Student: The target is a DUF1327 domain-containing protein from Enterobacteriaceae: MNLQALKQALKPKLNETKIDGFTVYIHRPSIKDASNCTTLEAVLVYCVKDENGKPIFALEDDNDLINVSEIDQVLANEIYIKVLALISTEDEVDSTEKK

The starting nanobody, numbered sequentially, is: EVQLVESGGGLVQPGGSLRLSCAASGRSVIGYILAWYRQAPGKGRELVAGITGMRYTDYADSVKGRFTISRDNAKNTLYLQMNSLRPEDTAVYYCAAVGPGSKSVDELTEEDYAYWGQGTLVTVSS

The predicted pose of the binder on its target:
Amino acid sequence: MNLQALKQALKPKLNETKIDGFTVYIHRPSIKDASNCTTLEAVLVYCVKDENGKPIFALEDDNDLINVSEIDQVLANEIYIKVLALISTEDEVDSTEKK
Amino acid sequence: EVQLVESGGGLVQPGGSLRLSCAASGRSVIGYILAWYRQAPGKGRELVAGITGMRYTDYADSVKGRFTISRDNAKNTLYLQMNSLRPEDTAVYYCAAVGPGSKSVDELTEEDYAYWGQGTLVTVSS
């Protein structure tokens, strides 16, 4: 078994989508990132990538990334809803105790 | 433009169970942070439980292990399963909603919620 090939196959799958005419790539969070996705802003930072799998957003000002707190709220919500659609595959009632 | 209607309240004996429902209408609340608050006679409203669109939850310490918050996005509905009910759980229970943003569910206060239901009464008595 080729463990490196398996590792690549198990990474979150990028899904192409468009926001206001721009192409971005959304995905489910990795196990490492899932517990950090407690706000809309965090979901955008961890779950939205460019075509090379690189982050687009940051939580603070950054020379290379977009500060997520400065983007249009309607567009931010649109991206967020698209990520949620990747996660809710069965629309089942989910009751979890966390915190 | 979001309307919330609670149901499922009633009279129950100590140790009993109830399931509350909150039906949302006007628009989908799929990404919203949803919560149950309660208000006992002569007291302020307090958080019971909250749940994010990513299904992260927060519970008041007094209900942990006894109450379970959940949501059904297909039905646009929030639930509260209340088990092992106690007389101190007697209150009017309210459903609340707010769009997502920079705050986690445990960082929100009552004033952050934009939409509220009319409440459903739960009475726990012998």

Tutor: Every structure here, and every gain, loss or tie in binding, is computed rather than measured.

Student: Round one changes the binder's T to K at position 57 in CDR2 and D to Y at position 106 in CDR3. Neither original residue steadily contacts the target. Does this make a weaker binder?

Tutor: No, predicted binding is about the same, so the starting design remains the baseline. Y106 meets target T38 while binder Y56 loses its contacts with target S35, perhaps an even trade.

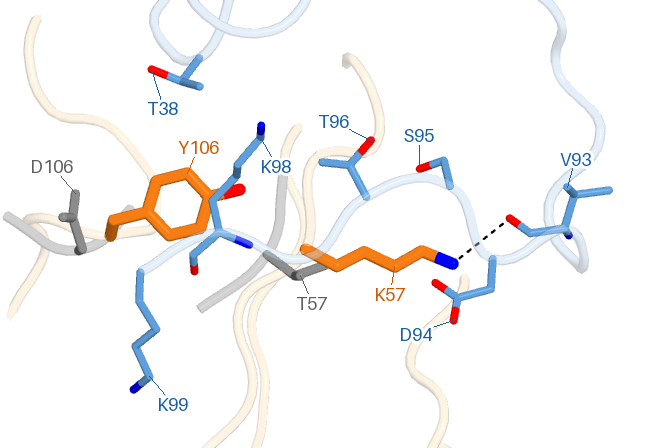
T to K at position 57 and D to Y at position 106, with old side chains gray, new ones orange and target residues, including T38 and T96, blue. Throughout, dashed lines are the polar contacts of just the one model drawn; a bond that most other predictions lack is treated as absent in the text.

Student: Round two changes I to F at position 30 in CDR1, Y to Q at position 56 in CDR2 and P to L at position 100 in CDR3. I30 touches target I81, and P100 target L40 and Y80. Y56 lies against target A34, S35, C37 and T38, hydrogen-bonding to the backbone of the first two. Is this a better binder?

Tutor: Yes, it is predicted to be, and it becomes the baseline. The pose shifts. F30 spreads over target I81, L84, A85 and S88, L100 adds target T39, and Q56 hydrogen-bonds to the target backbone at A34 and C37. Binder G31 and S102 gain hydrogen bonds to target Y80 and E41 respectively, though binder M54 leaves target L84. Better coverage of hydrophobic surface may help, but no substitution can be credited alone.

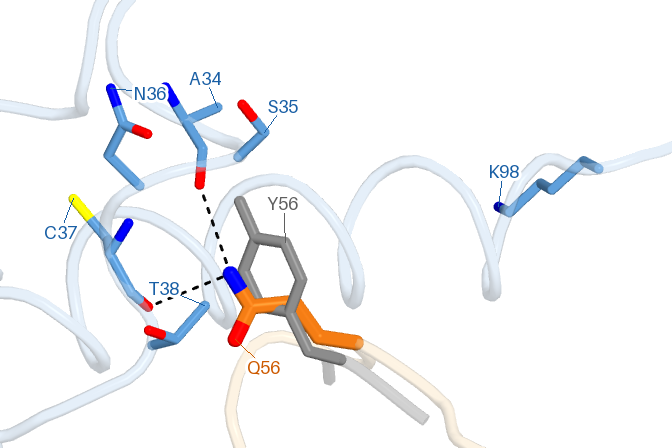
Y to Q at position 56, with target A34, S35, C37 and T38.

Student: Round three changes G to I at position 53 and K to E at position 103. G53 grazes target Y80 and L84, and K103 target T38 and T39. Does this weaken the interaction?

Tutor: Yes, the modelled interaction weakens sharply, with no reliable pose, and the baseline stays. Isoleucine may crowd the target helix, or glutamate may repel target E41.

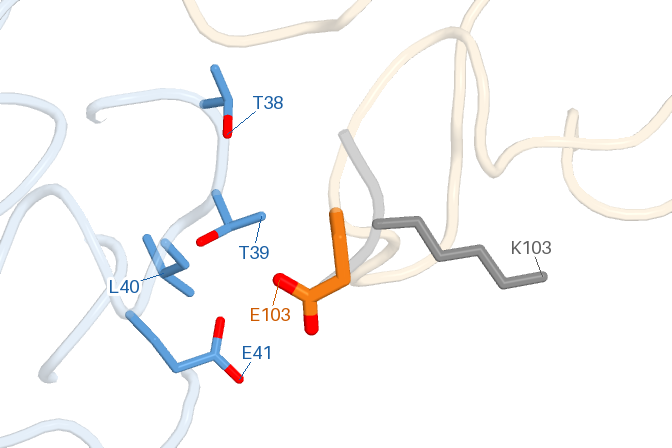
K to E at position 103, overlaid on the baseline pose, with target T38 through E41.

Student: Round four changes F to N at position 30 and S to D at position 104. F30 covers the target helix from I81 to S88, and S104 rests on target T38. Could this boost affinity?

Tutor: No, predicted binding falls steeply, and the binder cannot be placed with confidence. Polar asparagine probably suits that largely hydrophobic patch poorly, and aspartate's charge may be costly to bury.

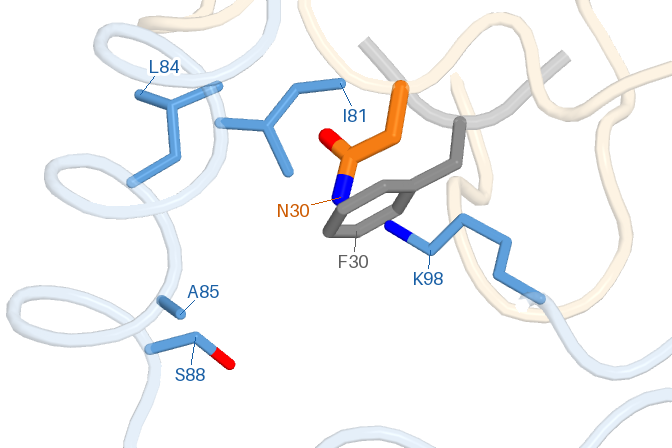
F to N at position 30, with target I81, L84, A85 and S88.

Student: Judge round five, R to N at position 55 and G to V at position 101. R55 forms a salt bridge with target D91, and G101 a backbone-to-backbone hydrogen bond with target L40. Does binding drop?

Tutor: Yes, computed binding drops heavily, leaving no dependable pose. Asparagine cannot form the salt bridge, and valine may resist a backbone shape that glycine adopts easily.

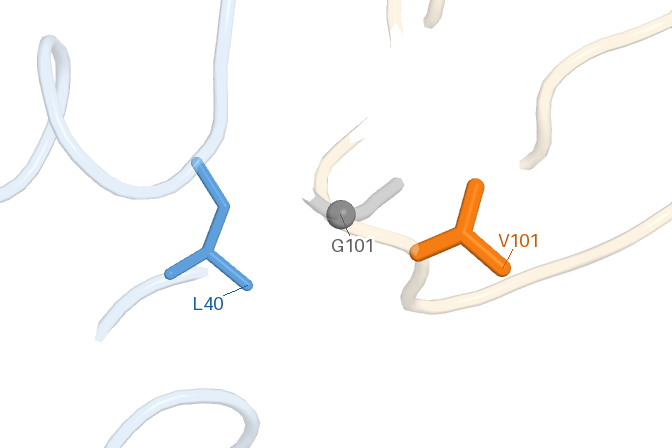
G to V at position 101, with target L40.

Student: Round six changes F back to I at position 30, on the target helix, and S to N at position 102, which hydrogen-bonds to target E41. How would that fare against the baseline?

Tutor: Far worse, by prediction, with its placement uncertain. Isoleucine is tolerated in the starting design, so lost ring packing may be only part of the cause. Asparagine may also be too long for serine's hydrogen bond.

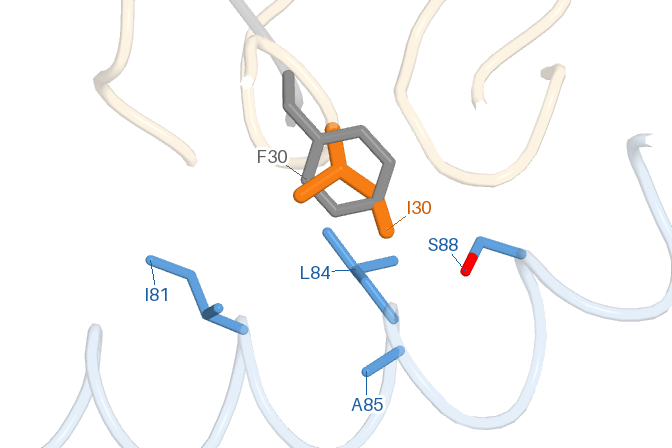
F to I at position 30, with target I81, L84, A85 and S88.

Student: Round seven changes Q to N at position 56 and S to P at position 104. Both originals touch target T38, and Q56 bonds to the target backbone at A34 and C37. Is this a weaker binder?

Tutor: Yes, much weaker in the model, and no clear pose emerges. The shorter amide may not reach the target backbone, and proline may distort CDR3.

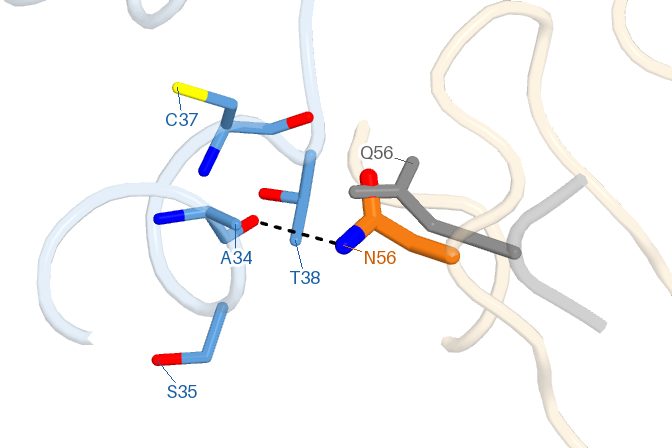
Q to N at position 56, with target A34, S35, C37 and T38.

Student: Round eight changes G to W at position 31 and G to M at position 53. G31's backbone bonds to target Y80, while G53 brushes target Y80 and L84. Does this make a better binder?

Tutor: No, a far worse one is predicted, without a trustworthy pose. These glycines may let the loops approach the target helix more closely than bulky side chains allow.

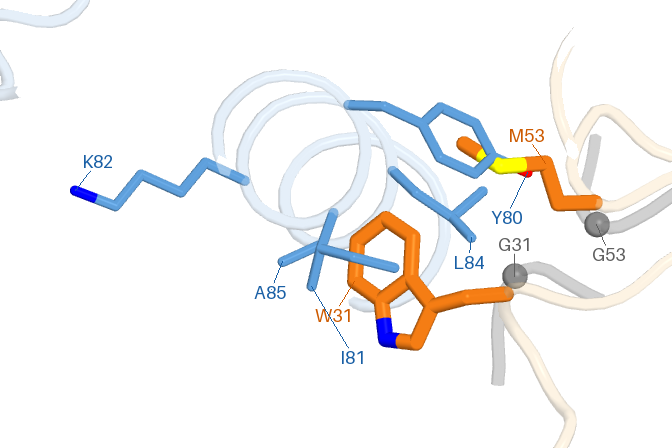
G to W at position 31 and G to M at position 53, overlaid on the baseline pose, with target Y80, I81 and L84.

Student: Round nine changes F to W at position 30, against target I81 and its helical neighbours, and S to H at position 102, the partner of target E41. Does this weaken the interaction?

Tutor: Yes, it is expected to weaken greatly, and the contacts are unresolved. Tryptophan is still aromatic and histidine can still hydrogen-bond, so size or shape may be the problem.

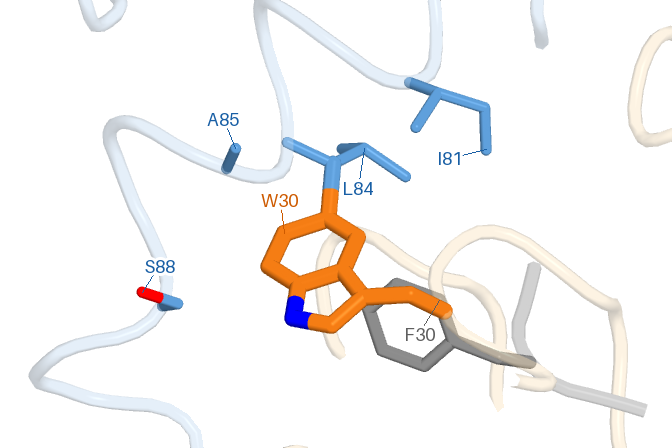
F to W at position 30, with target I81, L84, A85 and S88.

Student: Round ten changes Y to L at position 32 in CDR1 and G to E at position 99 in CDR3. Neither original keeps a target contact. Could this boost affinity?

Tutor: Yes, it boosts predicted binding and becomes the baseline. L32 makes no stable contact and E99 only skims target N77. However, binder S28 now meets target T96, and binder F30 reaches target E92 and T96. The benefit may be indirect, through loop shape.

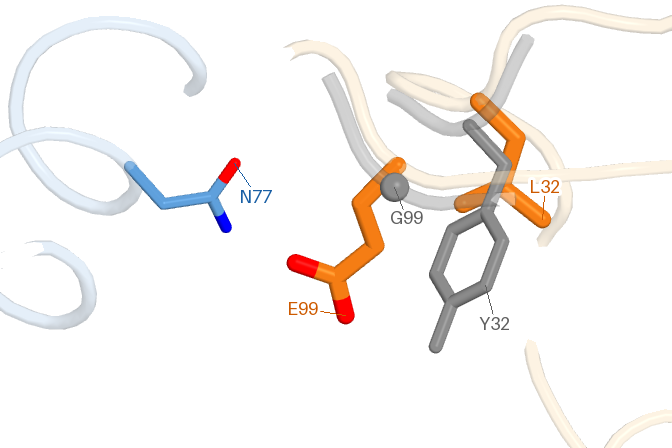
G to E at position 99 and Y to L at position 32, with target N77.

Student: Judge round eleven, T to S at position 52 in CDR2 and E to A at position 110 in CDR3. Again, neither original steadily touches the target. Does binding drop?

Tutor: No, computed binding climbs, and both substitutions join the baseline. Neither new residue engages the target, although binder M54 gains packing against target C37. The contacts do not clearly explain the improvement.

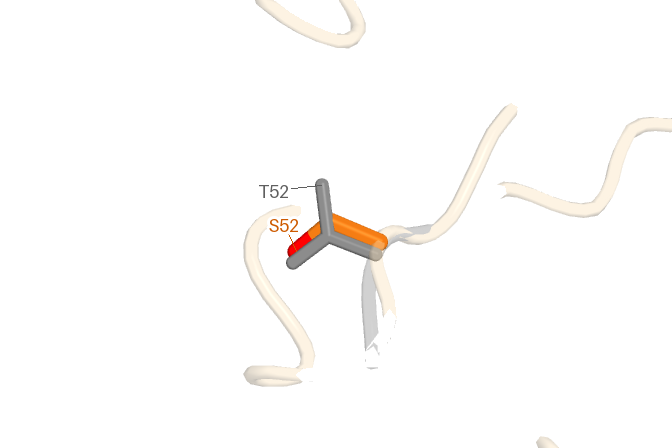
T to S at position 52, with no target residue near enough to draw.

Student: Round twelve changes S to Q at position 28, L to W at position 100 and S to L at position 104. S28 touches target T96, L100 target T39, L40 and Y80, and S104 target T38. How would this variant fare?

Tutor: Far below the baseline in the prediction, with no settled pose. All three side chains grow, so crowding is plausible, though its source is unclear.

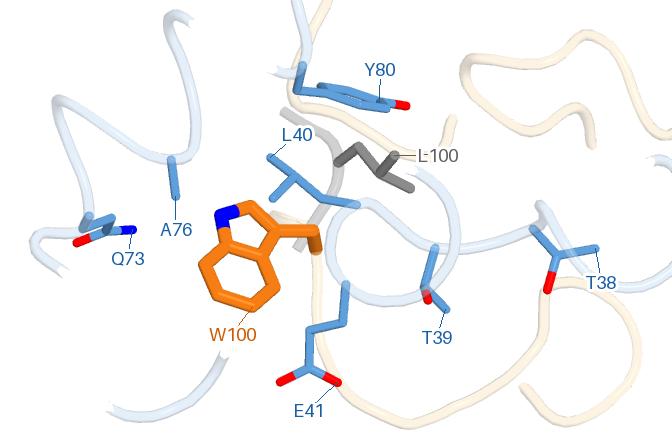
L to W at position 100, with target T39, L40 and Y80.

Student: Round thirteen changes G to M at position 53, lightly touching target Y80 and L84, and E to T at position 99, lightly touching target N77. Does this make a weaker binder?

Tutor: Yes, predicted binding is far weaker and the pose unreliable. Enlarging position 53 again accompanies a large loss, suggesting little room there, though it never changes alone.

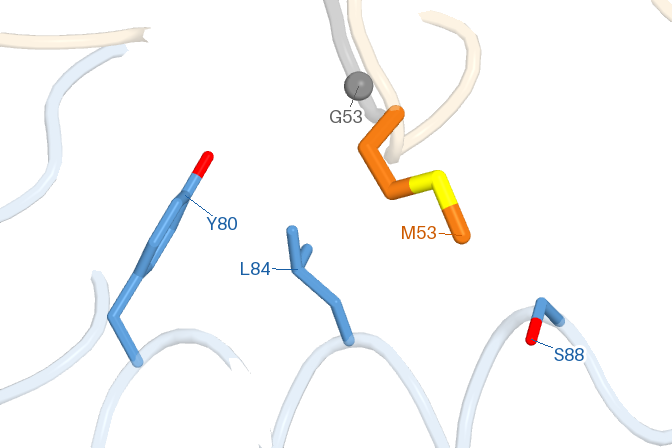
G to M at position 53, with target Y80, L84 and S88.

Student: Round fourteen changes S to G at position 28, which rests on target T96, and S to T at position 102, which bonds to target E41. Is this a better binder?

Tutor: No, it is modelled as much worse. T102 touches target E41 without the hydrogen bond, and G28 merely grazes target K99, which binder N76 now also meets. Binder F30 loses target A85, binder G31 its bond to target Y80, and binder M54 its contact with target C37. Threonine's extra methyl or glycine's flexibility may unsettle the wider interface.

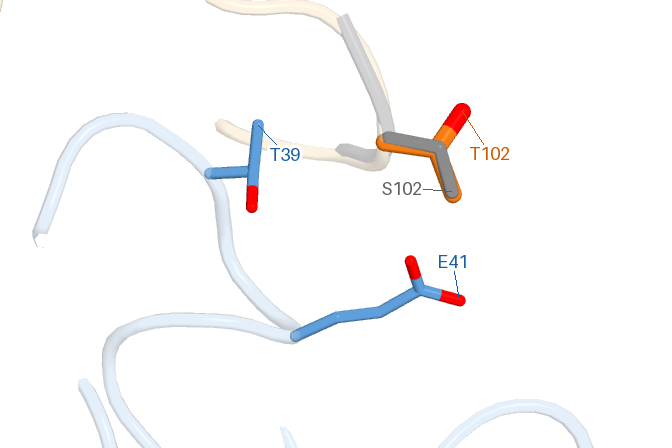
S to T at position 102, with target T39 and E41.

Student: Round fifteen changes G to H at position 101 and S to Y at position 102, the hydrogen-bond partners of target L40 and E41. Does this weaken the interaction?

Tutor: Yes, severely in the prediction, which offers no convincing pose. Two rings probably cannot fit where the backbones come so close.

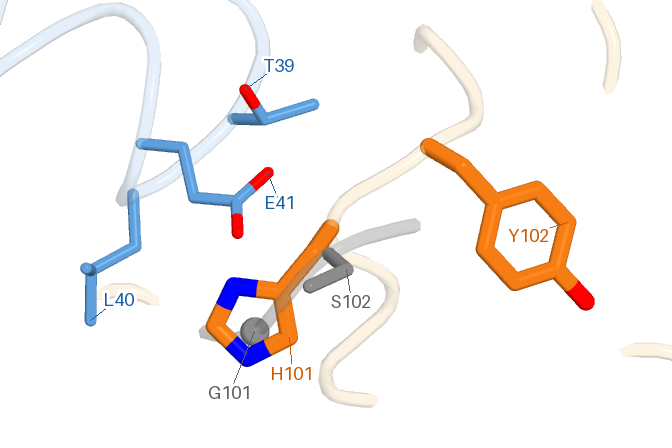
G to H at position 101 and S to Y at position 102, with target T39, L40 and E41.

Student: Round sixteen changes R to Q at position 27 and L to W at position 100. R27 brushes target K99, and L100 sits against target T39, L40 and Y80. Could this boost affinity?

Tutor: No, expected binding is greatly reduced, and the placement is doubtful. Tryptophan may overfill leucine's site, consistent with round twelve, although losing arginine could also matter.

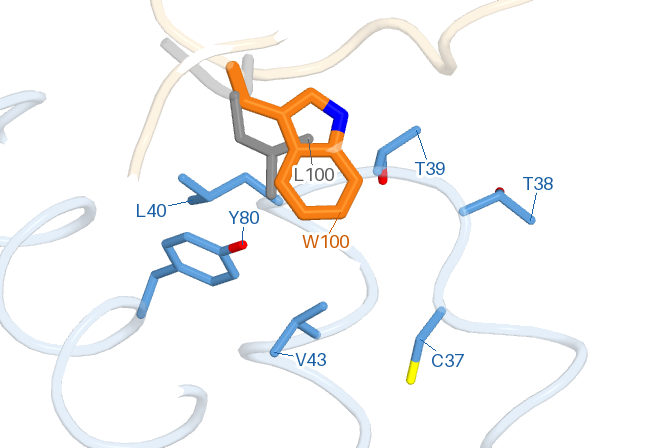
L to W at position 100, with target T39, L40, V43 and Y80.

Student: Judge round seventeen, K to L at position 103 and S to L at position 104. K103 skims target T38 and T39, and S104 contacts target T38. Does binding drop?

Tutor: Yes, modelled binding plunges, with no credible pose. This stretch beside the target's threonines may need polar residues, or simply a small one at position 104.

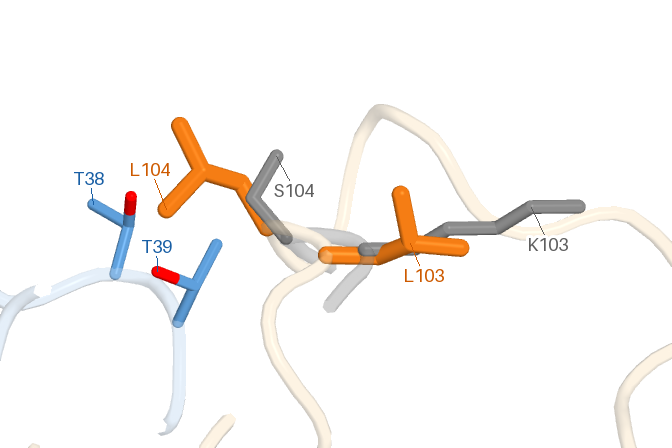
K to L at position 103 and S to L at position 104, overlaid on the baseline pose, with target T38 and T39.

Student: Round eighteen changes G to W at position 53, M to W at position 54 and S to N at position 104. G53 grazes target Y80 and L84, M54 lies against target C37 and I87, and S104 against target T38. How would this compare with the baseline?

Tutor: It is predicted to fare far worse, its pose undetermined. Adjacent tryptophans may be too bulky for a space that suits glycine and flexible methionine, and asparagine may contribute.

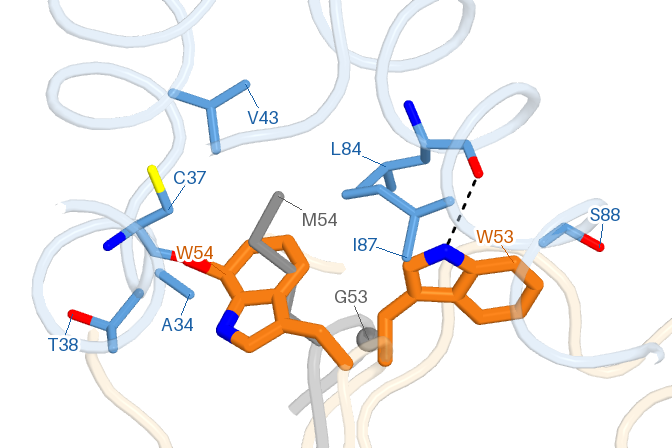
G to W at position 53 and M to W at position 54, with target C37, L84 and I87.

Student: Round nineteen changes S to W at position 28, Q to I at position 56 and L to Y at position 100. S28 meets target T96, Q56 touches target T38 and bonds to target C37's backbone, and L100 contacts target T39, L40 and Y80. Is this a weaker binder?

Tutor: Yes, computed binding is much weaker, with no secure placement. Isoleucine's side chain cannot hydrogen-bond, and either new ring may crowd the interface.

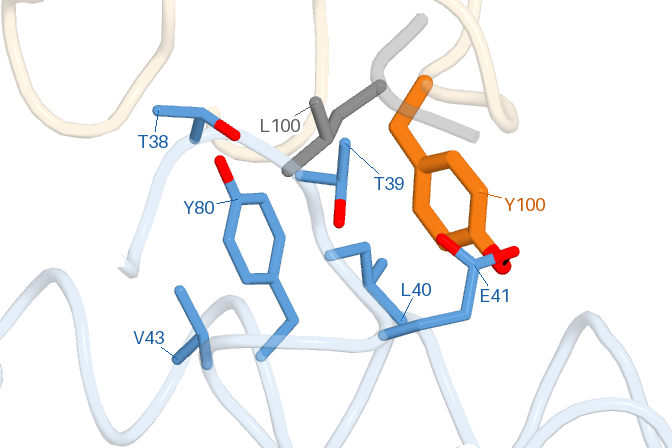
L to Y at position 100, with target T39, L40 and Y80.

Student: Which design is best overall?

Tutor: The baseline carrying the substitutions of rounds two, ten and eleven. It has a confidently modelled interface and is predicted to bind far better than the start: EVQLVESGGGLVQPGGSLRLSCAASGRSVFGLILAWYRQAPGKGRELVAGISGMRQTDYADSVKGRFTISRDNAKNTLYLQMNSLRPEDTAVYYCAAVELGSKSVDELTAEDYAYWGQGTLVTVSS

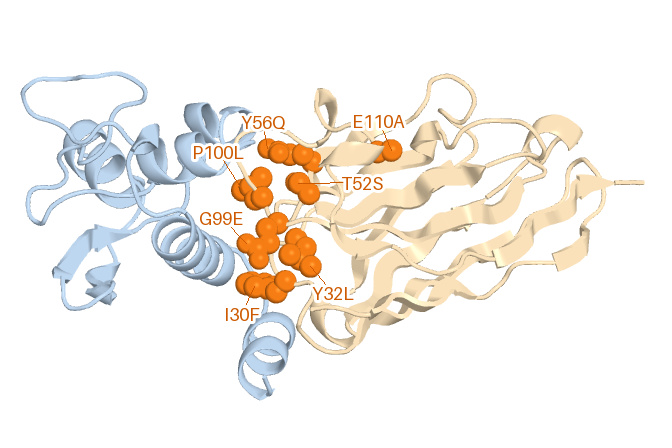
The final complex, with the target pale blue, the binder pale orange and side chains that differ from the start as orange spheres.

Student: What does this target want from a binder?

Tutor: The predictions favor well-fitted hydrophobic side chains: phenylalanine at position 30 on target I81, L84 and A85, methionine at 54 against target C37 and I87, and leucine at 100 against target L40 and Y80.

Around these, they favor polar partners of the right reach. Binder Q56 bonds to target C37's backbone, and binder S102 to target E41. In the final design, target E92 takes a salt bridge from binder R55 and a hydrogen bond from N73 in the binder's framework.

Where the chains approach closely, the predictions favor small binder residues: glycine at 31, 53 and 101, and serine at 28 and 104. They argue against adding bulk there, placing large aromatics at 100, or giving up the hydrogen bond to target E41. Because the substitutions always come in groups, each of these preferences is an inference.